The target is the GntR-type helix-turn-helix domain of Bacillus subtilis GabR: DYIYQQIYQKLKKEILSRNLLPHSKVPSKRELAENLKVSVNSVNSAYQQLLAEGYLYAIERKGFFVEEL

The starting binder is an antibody Fv: VH: QVQLVQSGAEVKKPGASVKVSCKASGYTFTDSITEWVRQAPRQGLEWMGEIINEDGEIRLNQKFKDRVTMTRDTSTSTVYMELSSLRSEDTAVYYCARARVFGPMDYWGQGTLVTVSS VL: DIVMTQTPLSLSVTPGQPASISCRSSQSLLGFFGNNKLYWYLHKPGQPPQLLIYEASNRFSGVPDRFSGSGSGTDFTLKISRVEAEDVGVYYCMQGLKTPYTFGGGTKVEIK

Structure prediction before any mutation:
């Protein structure tokens, strides 16, 4: 699997398992890229997919948050 | 088998540059990160920076930001680290190391001694 | 930068006796997914550093089970249950949470 798909699946699993609670903040793209030793572009791709599928939402200038499912 | 082979020892004068190569084998180069760590005589280990082998994204220790560049050649599975404006305190053994995505620095090159003297 | 404080600076150990090395970080090393970004390396004379323990407590492939890591957050320990002659070298902890990644000052282990 592409690196961004692995990031996406790992975050999706944590959201669906409730290890990441609704409305909790997820790291910035740069913070997660550092944490996982991946490129910022890969994190961006994963976050865009999670946003599009309704697992995350964004608040301008505040960051990304887990969506209520 | 995972192996990283570095270029040979170098003697340089202050103000010069050095470019150390690190050739990887035994793993998928583009699925990994290459890290650079140095050790000055009688000192501990110091992380210099890393390059994402797939796309060339670099993260550097700010201490070296203006003096270090890193590049890679995916066709030869080789990473290069260049340190410019050399000073005597840059005398050290320089190591490259592999990190897998999501993983630690697990396999290291043999080290390259760079000596900076007038 | 995250400061890594390692104690003791050196150990002189009778073969077959245990050894314990402490590492403290200036801030929590707990990563986003709940894993501690703390690693232990052994640097033997004439060899490159080698990974012993990753994510605080996991032995790397080929590392003998006499090595164990423990701890979480800011306080971590490496233990060697019975020190052998081949265990001589300098041990380093390292944090991999935030760049620049930083090492402890090292603990030299010798056989007395």
């Amino acid at each position: 699997d592409y690196i961004y798909q692995q990031i996406y699946q790992k975050l999706k699993k944590e959201i669906l398992s409730r290890n990441l609670l609704p409305h909790s903040k997820v790291p910035s793209k740069r913070e997660l890229a550092e944490n996982l030793k991946v490129s910022v572009n890969s994190v961006n791709s994963a976050y865009q997919q999670l946003l599009a599928e309704g697992y995350l939402y964004a608040i301008e200038r505040k960051g990304f948050f887990v969506e209520e499912l | 088998q995972v192996q990283l082979v570095q270029s040979g020892a170098e003697v340089k004068k202050p103000g010069a540059s050095v470019k150390v190569s690190c050739k990887a084998s035994g793993y998928t180069f583009t699925d990994s990160i290459t890290e650079w760590v140095r050790q000055a005589p009688r000192q501990g280990l110091e992380w210099m920076g890393e390059i994402i082998n797939e796309d060339g994204e670099i993260r550097l220790n700010q201490k070296f930001k203006d003096r270090v560049t890193m590049t890679r050649d995916t066709s030869t599975s080789t990473v290069y680290m260049e340190l410019s404006s050399l000073r005597s305190e840059d005398t050290a053994v320089y190591y490259c190391a592999r990190a897998r995505v999501f993983g630690p620095m697990d396999y290291w090159g043999q080290g390259t001694l760079v000596t900076v003297s007038s | 930068d995250i400061v890594m404080t390692q104690t003791p600076l050196s150990l002189s150990v009778t073969p077959g006796q245990p050894a314990s090395i402490s590492c403290r970080s200036s801030q929590s090393l707990l990563g986003f997914f709940g894993n501690n970004k703390l690693y232990w390396y052994l640097h033997k004379p004439g060899q490159p550093p080698q990974l012993l323990i990753y994510e605080a407590s996991n032995r790397f492939s080929g590392v003998p089970d006499r090595f164990s890591g423990s701890g979480s957050g800011t306080d971590f320990t490496l233990k060697i249950s019975r020190v052998e002659a081949e265990d001589v070298g300098v041990y380093y902890c390292m944090q991999g949470l935030k760049t620049p990644y930083t090492f402890g000052g090292g603990t030299k282990v010798e056989i007395k």

The site centers on target K37, V38 and S39, a loop between helices. Heavy-chain E35 and E50 form salt bridges with that lysine, while light-chain F32 and F33 cover a neighboring, largely hydrophobic patch. Numbering runs sequentially along each chain. All structures are modeled, and every verdict on binding is a prediction drawn from them, not a measurement. Each mutant is compared with the parent sequence, the best design so far.

The first mutant changes R to M at heavy-chain position 59, F to Y at light-chain position 32 and F to Q at light-chain position 33. The arginine touches target E34 and V38; F32 covers target L20, V26 and P27; F33 meets target K10, L11, E14 and L36. The mutant underperforms badly in silico. It yields no reliable pose, so lost hydrophobic packing is only a possible cause.

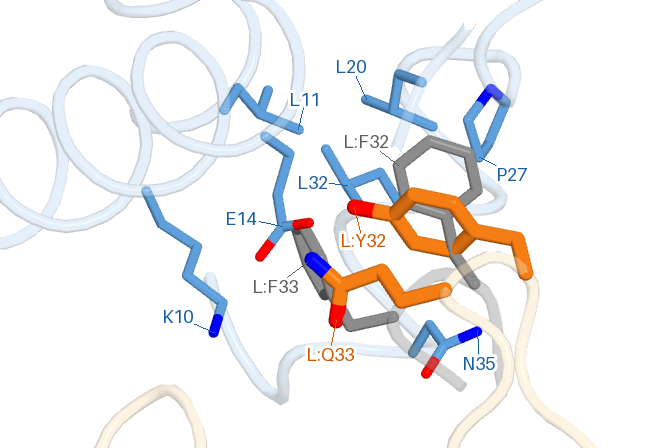
Light-chain F to Y at position 32 and F to Q at position 33 near target L11 and L20, with old side chains gray, new ones orange and target residues blue. Here and below, any dashes link polar atoms that lie close in one sampled model; some don't hold up in repeat predictions, and the text doesn't count them.

Next come V to Y at heavy-chain position 101, G to D at heavy-chain position 103 and F to Q at light-chain position 32. The valine contacts target I3 and V38, the glycine grazes target K37, and the phenylalanine covers the hydrophobic patch. The predicted effect is negative. Tyrosine keeps valine's partners, but aspartate finds none and glutamine moves to target N35. The pose shifts and heavy-chain E35 loses its salt bridge, which probably contributes.

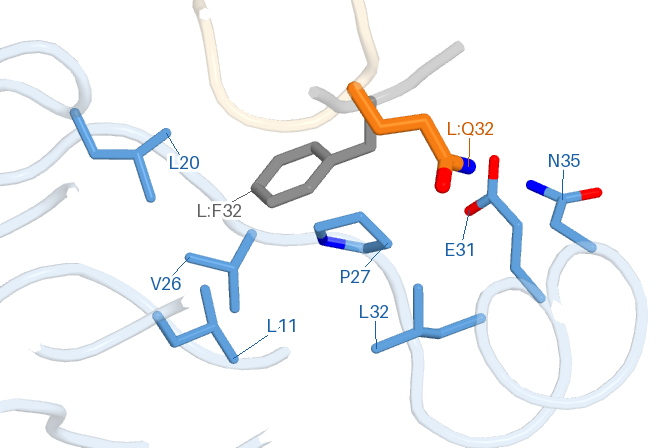
Light-chain F to Q at position 32, with target L20, V26, P27 and N35.

T to L at light-chain position 99 replaces a residue that rests against target E34 and hydrogen-bonds to it. The prediction is essentially unchanged. Leucine retains only the packing, suggesting that those hydrogen bonds are dispensable.

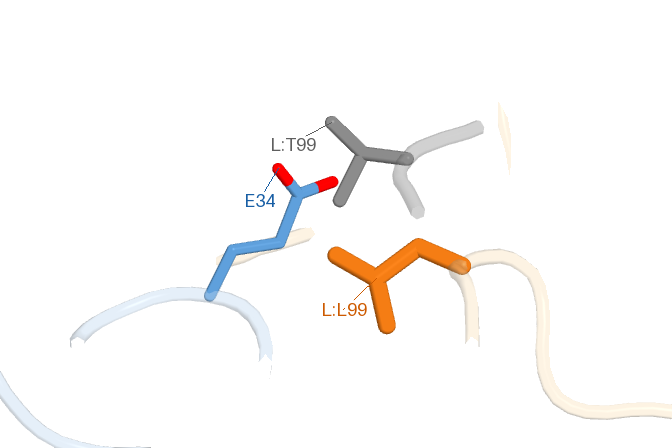
Light-chain T to L at position 99, beside target E34.

Another mutant combines I to T at heavy-chain position 33, A to T at heavy-chain position 99 and N to Y at light-chain position 36. Both heavy-chain residues lie against target K37; the asparagine has no stable partner. This combination outperforms the parent sequence in silico by a wide margin and replaces it. Heavy-chain T33 hydrogen-bonds to the lysine's backbone, heavy-chain T99 keeps the packing, and the tyrosine stays unengaged. The added hydrogen bond is a plausible reason, though no edit is isolated.

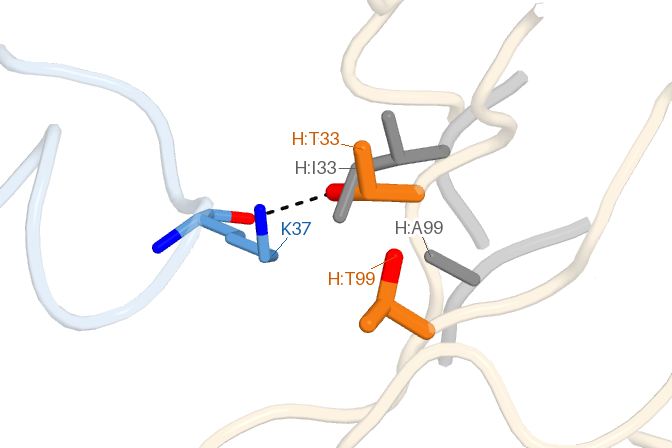
Heavy-chain I to T at position 33 and A to T at position 99, around target K37.

On this background, T to L at light-chain position 99 again removes the threonine bonded to target E34. The predicted effect is neutral. Leucine still leans on the glutamate, which appears sufficient.

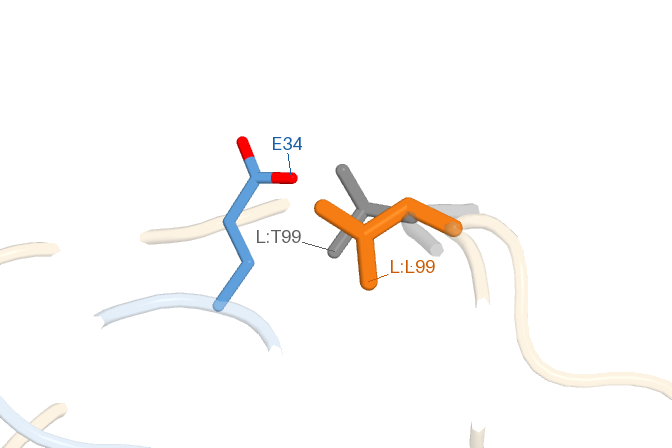
Target E34 with light-chain T to L at position 99.

The heavy chain then takes T to W at position 30, R to N at position 59 and F to W at position 102. The threonine brushes target I3, the arginine bonds to the backbone of target A33 and V38, and the phenylalanine contacts target Q6, K10 and L36. The predicted effect is strongly negative. Both tryptophans touch the target, but asparagine does not, and heavy-chain D55 and E57 release target S39 and V40. Losing arginine's reach may loosen this edge.

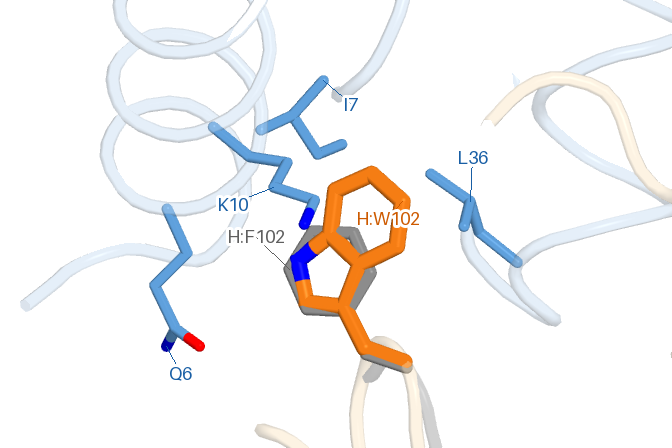
Heavy-chain F to W at position 102, with target Q6, K10 and L36.

Heavy-chain I to M at position 52 comes with F to L at position 102. The isoleucine sits against target V38 and S39, the phenylalanine against target Q6, K10 and L36. In silico, the mutant roughly ties with the parent sequence. Methionine keeps the same partners and leucine retains K10 and L36, so both positions seem to tolerate other hydrophobic shapes.

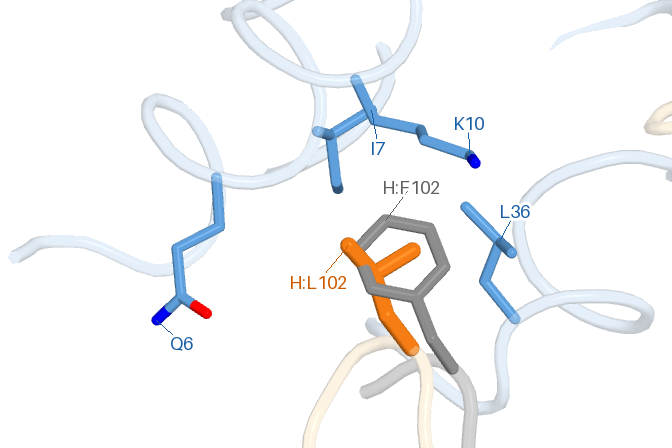
Heavy-chain F to L at position 102, with target Q6, K10 and L36.

Y to D at light-chain position 101 replaces a residue that bonds to the backbone of target E34 and lies against target K37. The predicted effect is positive, and the edit is carried forward. Aspartate forms a salt bridge with the lysine, joining heavy-chain E35 and E50. Complementing that positive charge is apparently worth more than the tyrosine's contacts.

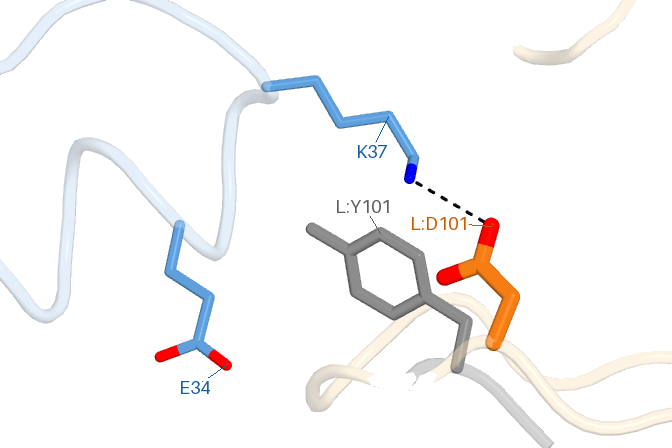
Light-chain Y to D at position 101, with target E34 and K37.

The next heavy-chain edits are T to Q at position 33, E to Y at position 35 and E to D at position 57. T33 and E35 hold target K37, while E57 touches target S39 and bonds to the backbone of target V40. This mutant underperforms in silico. All the replacements merely skim the target, and heavy-chain E50 also loses its salt bridge. The lysine's pocket is probably disrupted, and aspartate may be too short to reach V40.

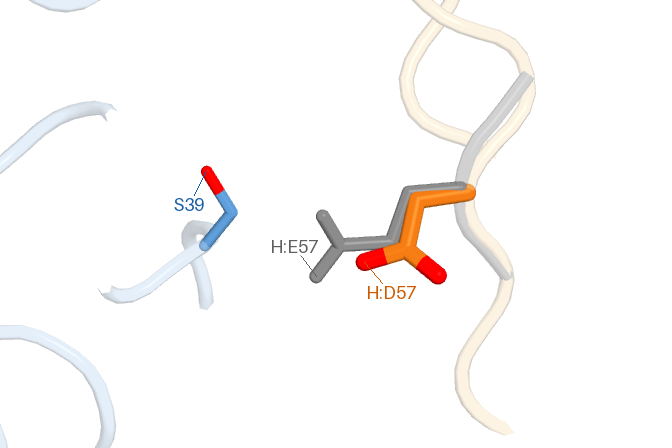
Heavy-chain E to D at position 57 near target S39, with the old binder overlaid on the new pose.

Heavy-chain S to A at position 32 accompanies I to V at position 52. The serine makes no lasting target contact; the isoleucine meets target V38 and S39. The pair outperforms in silico, giving a new parent sequence. Valine keeps the same partners, alanine gains none, and heavy-chain R59 trades a bond to target A33 for packing against target K37. These small shifts do not clearly explain the gain.

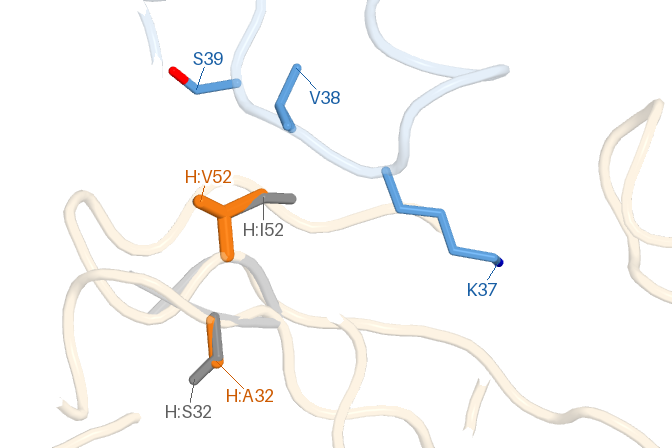
Heavy-chain I to V at position 52 and S to A at position 32, with target K37, V38 and S39.

T to E at heavy-chain position 33 and E to D at heavy-chain position 35 alter residues that hold the backbone and charge of target K37, respectively. A large negative effect is predicted. The new glutamate makes only glancing contact, the aspartate disengages, and the heavy-chain E50 salt bridge disappears. Placement of the acids seems to matter more than total charge.

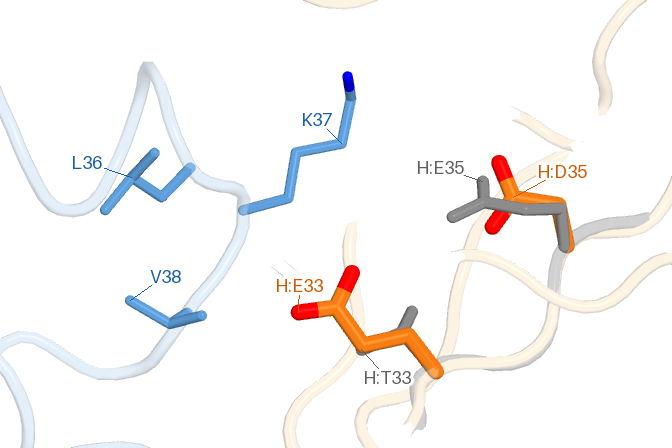
Heavy-chain T to E at position 33 and E to D at position 35 near target K37, with the old binder overlaid on the new pose.

F to W at heavy-chain position 102 now appears alone, where phenylalanine touches target Q6, I7, K10 and L36. Predicted binding holds about level. Tryptophan keeps these partners and hydrogen-bonds to Q6, so it is unlikely to explain by itself the earlier drop in which it took part.

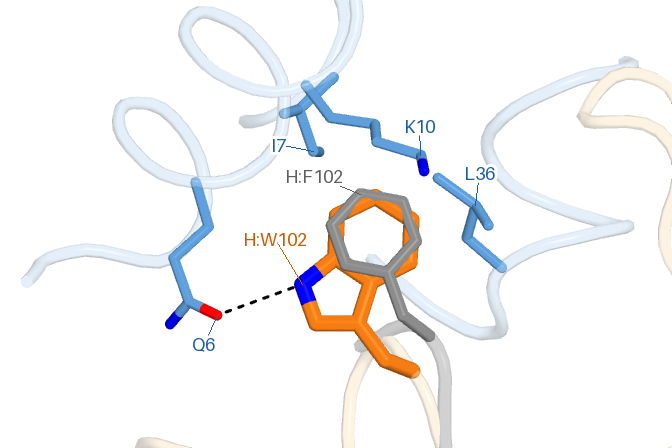
Heavy-chain F to W at position 102, among target Q6, I7, K10 and L36.

Another heavy-chain set is D to N at position 31, V to I at position 52 and R to E at position 100. The aspartate grazes target I3, the valine contacts target V38 and S39, and the arginine has no persistent partner. The mutant underperforms slightly in silico. Contacts at these positions change little, though heavy-chain R59 stops packing against target E34 and K37. The cause remains unclear.

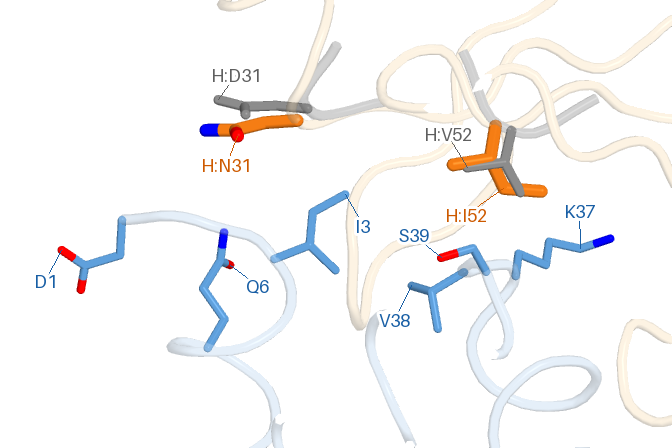
Heavy-chain V to I at position 52 and D to N at position 31, with target I3, V38 and S39.

V to E at heavy-chain position 52 and F to W at heavy-chain position 102 join F to D at light-chain position 33. The valine borders target V38 and S39, F102 touches target Q6, I7, K10 and L36, and F33 covers target K10, L11 and E14. The predicted effect is negative. Glutamate adds hydrogen bonds to target S39 and S42 and tryptophan stays packed, but aspartate abandons the phenylalanine's partners. The new polar contacts may not repay the lost aromatic packing and the cost of burying charge.

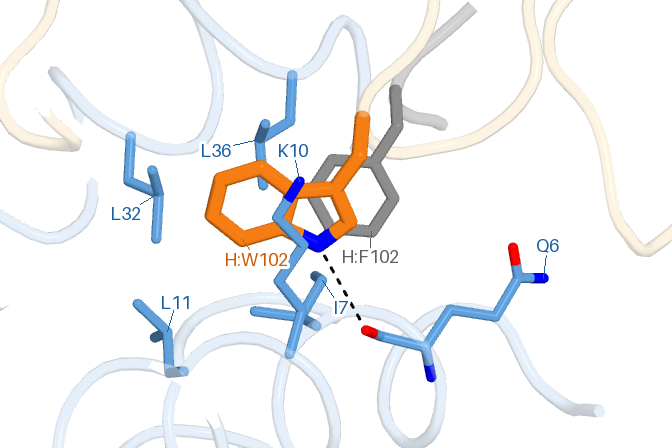
Heavy-chain F to W at position 102, with target Q6, K10, L11 and L36.

D to H at heavy-chain position 55 changes a hydrogen-bond partner of target S39. In silico, it underperforms the parent sequence. Histidine keeps the bond and adds packing, so the contacts do not explain the decline; aspartate's charge or smaller size may matter.

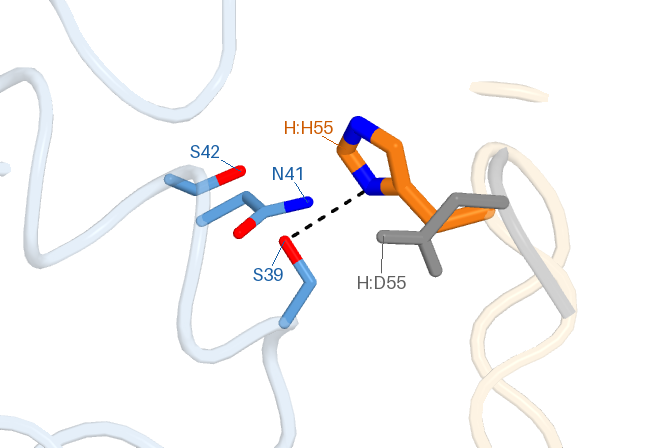
Heavy-chain D to H at position 55, with target S39, N41 and S42.

D to R at heavy-chain position 31 comes with D to N at heavy-chain position 55 and K to W at light-chain position 98. D31 brushes target I3, D55 bonds to target S39, and K98 skims target E34. The mutant underperforms severely in silico. With no trustworthy pose, the loss cannot be traced to any one edit.

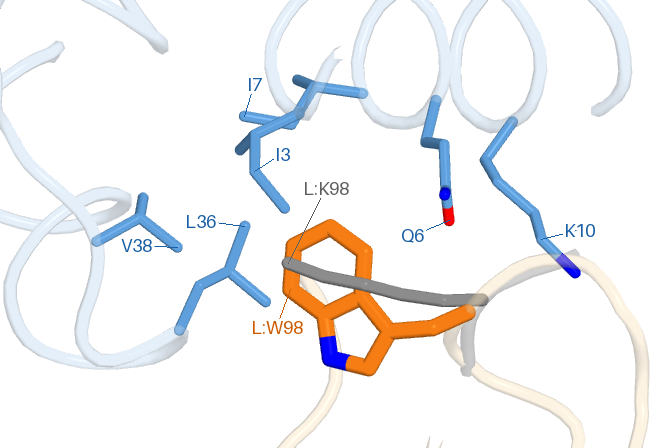
Light-chain K to W at position 98 with target Q6, K10 and L36, the old binder overlaid on the new pose.

The best design overall carries heavy-chain A32, T33, V52 and T99 with light-chain Y36 and D101. It far outperforms the starting antibody in silico, and its interface is modeled with confidence.

Its sequence is: VH: QVQLVQSGAEVKKPGASVKVSCKASGYTFTDATTEWVRQAPRQGLEWMGEIVNEDGEIRLNQKFKDRVTMTRDTSTSTVYMELSSLRSEDTAVYYCARTRVFGPMDYWGQGTLVTVSS VL: DIVMTQTPLSLSVTPGQPASISCRSSQSLLGFFGNYKLYWYLHKPGQPPQLLIYEASNRFSGVPDRFSGSGSGTDFTLKISRVEAEDVGVYYCMQGLKTPDTFGGGTKVEIK

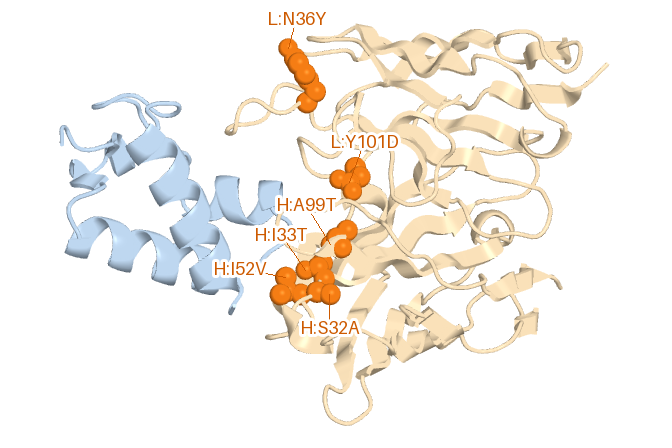
The whole final complex, with the target pale blue, the binder pale orange and side chains that differ from the start as orange spheres.

The predictions favor a binder that surrounds target K37 with well-placed acids: glutamates at heavy-chain positions 35 and 50 and aspartate at light-chain position 101. Compact threonines at heavy-chain positions 33 and 99 complete the pocket. Along target V38 to V40, the preferred arrangement is a modest hydrophobic residue at heavy-chain position 52, with heavy-chain D55, E57 and R59 supplying hydrogen bonds. Light-chain F32 and F33 suit the hydrophobic patch, heavy-chain position 102 accepts several large nonpolar side chains, and light-chain position 99 takes threonine or leucine.

The predictions disfavor replacing heavy-chain D55. On the evidence of combined edits only, they also argue against polar replacements for the light-chain phenylalanines, long polar residues at heavy-chain position 33, and shortening or replacing heavy-chain E35, E57 or R59.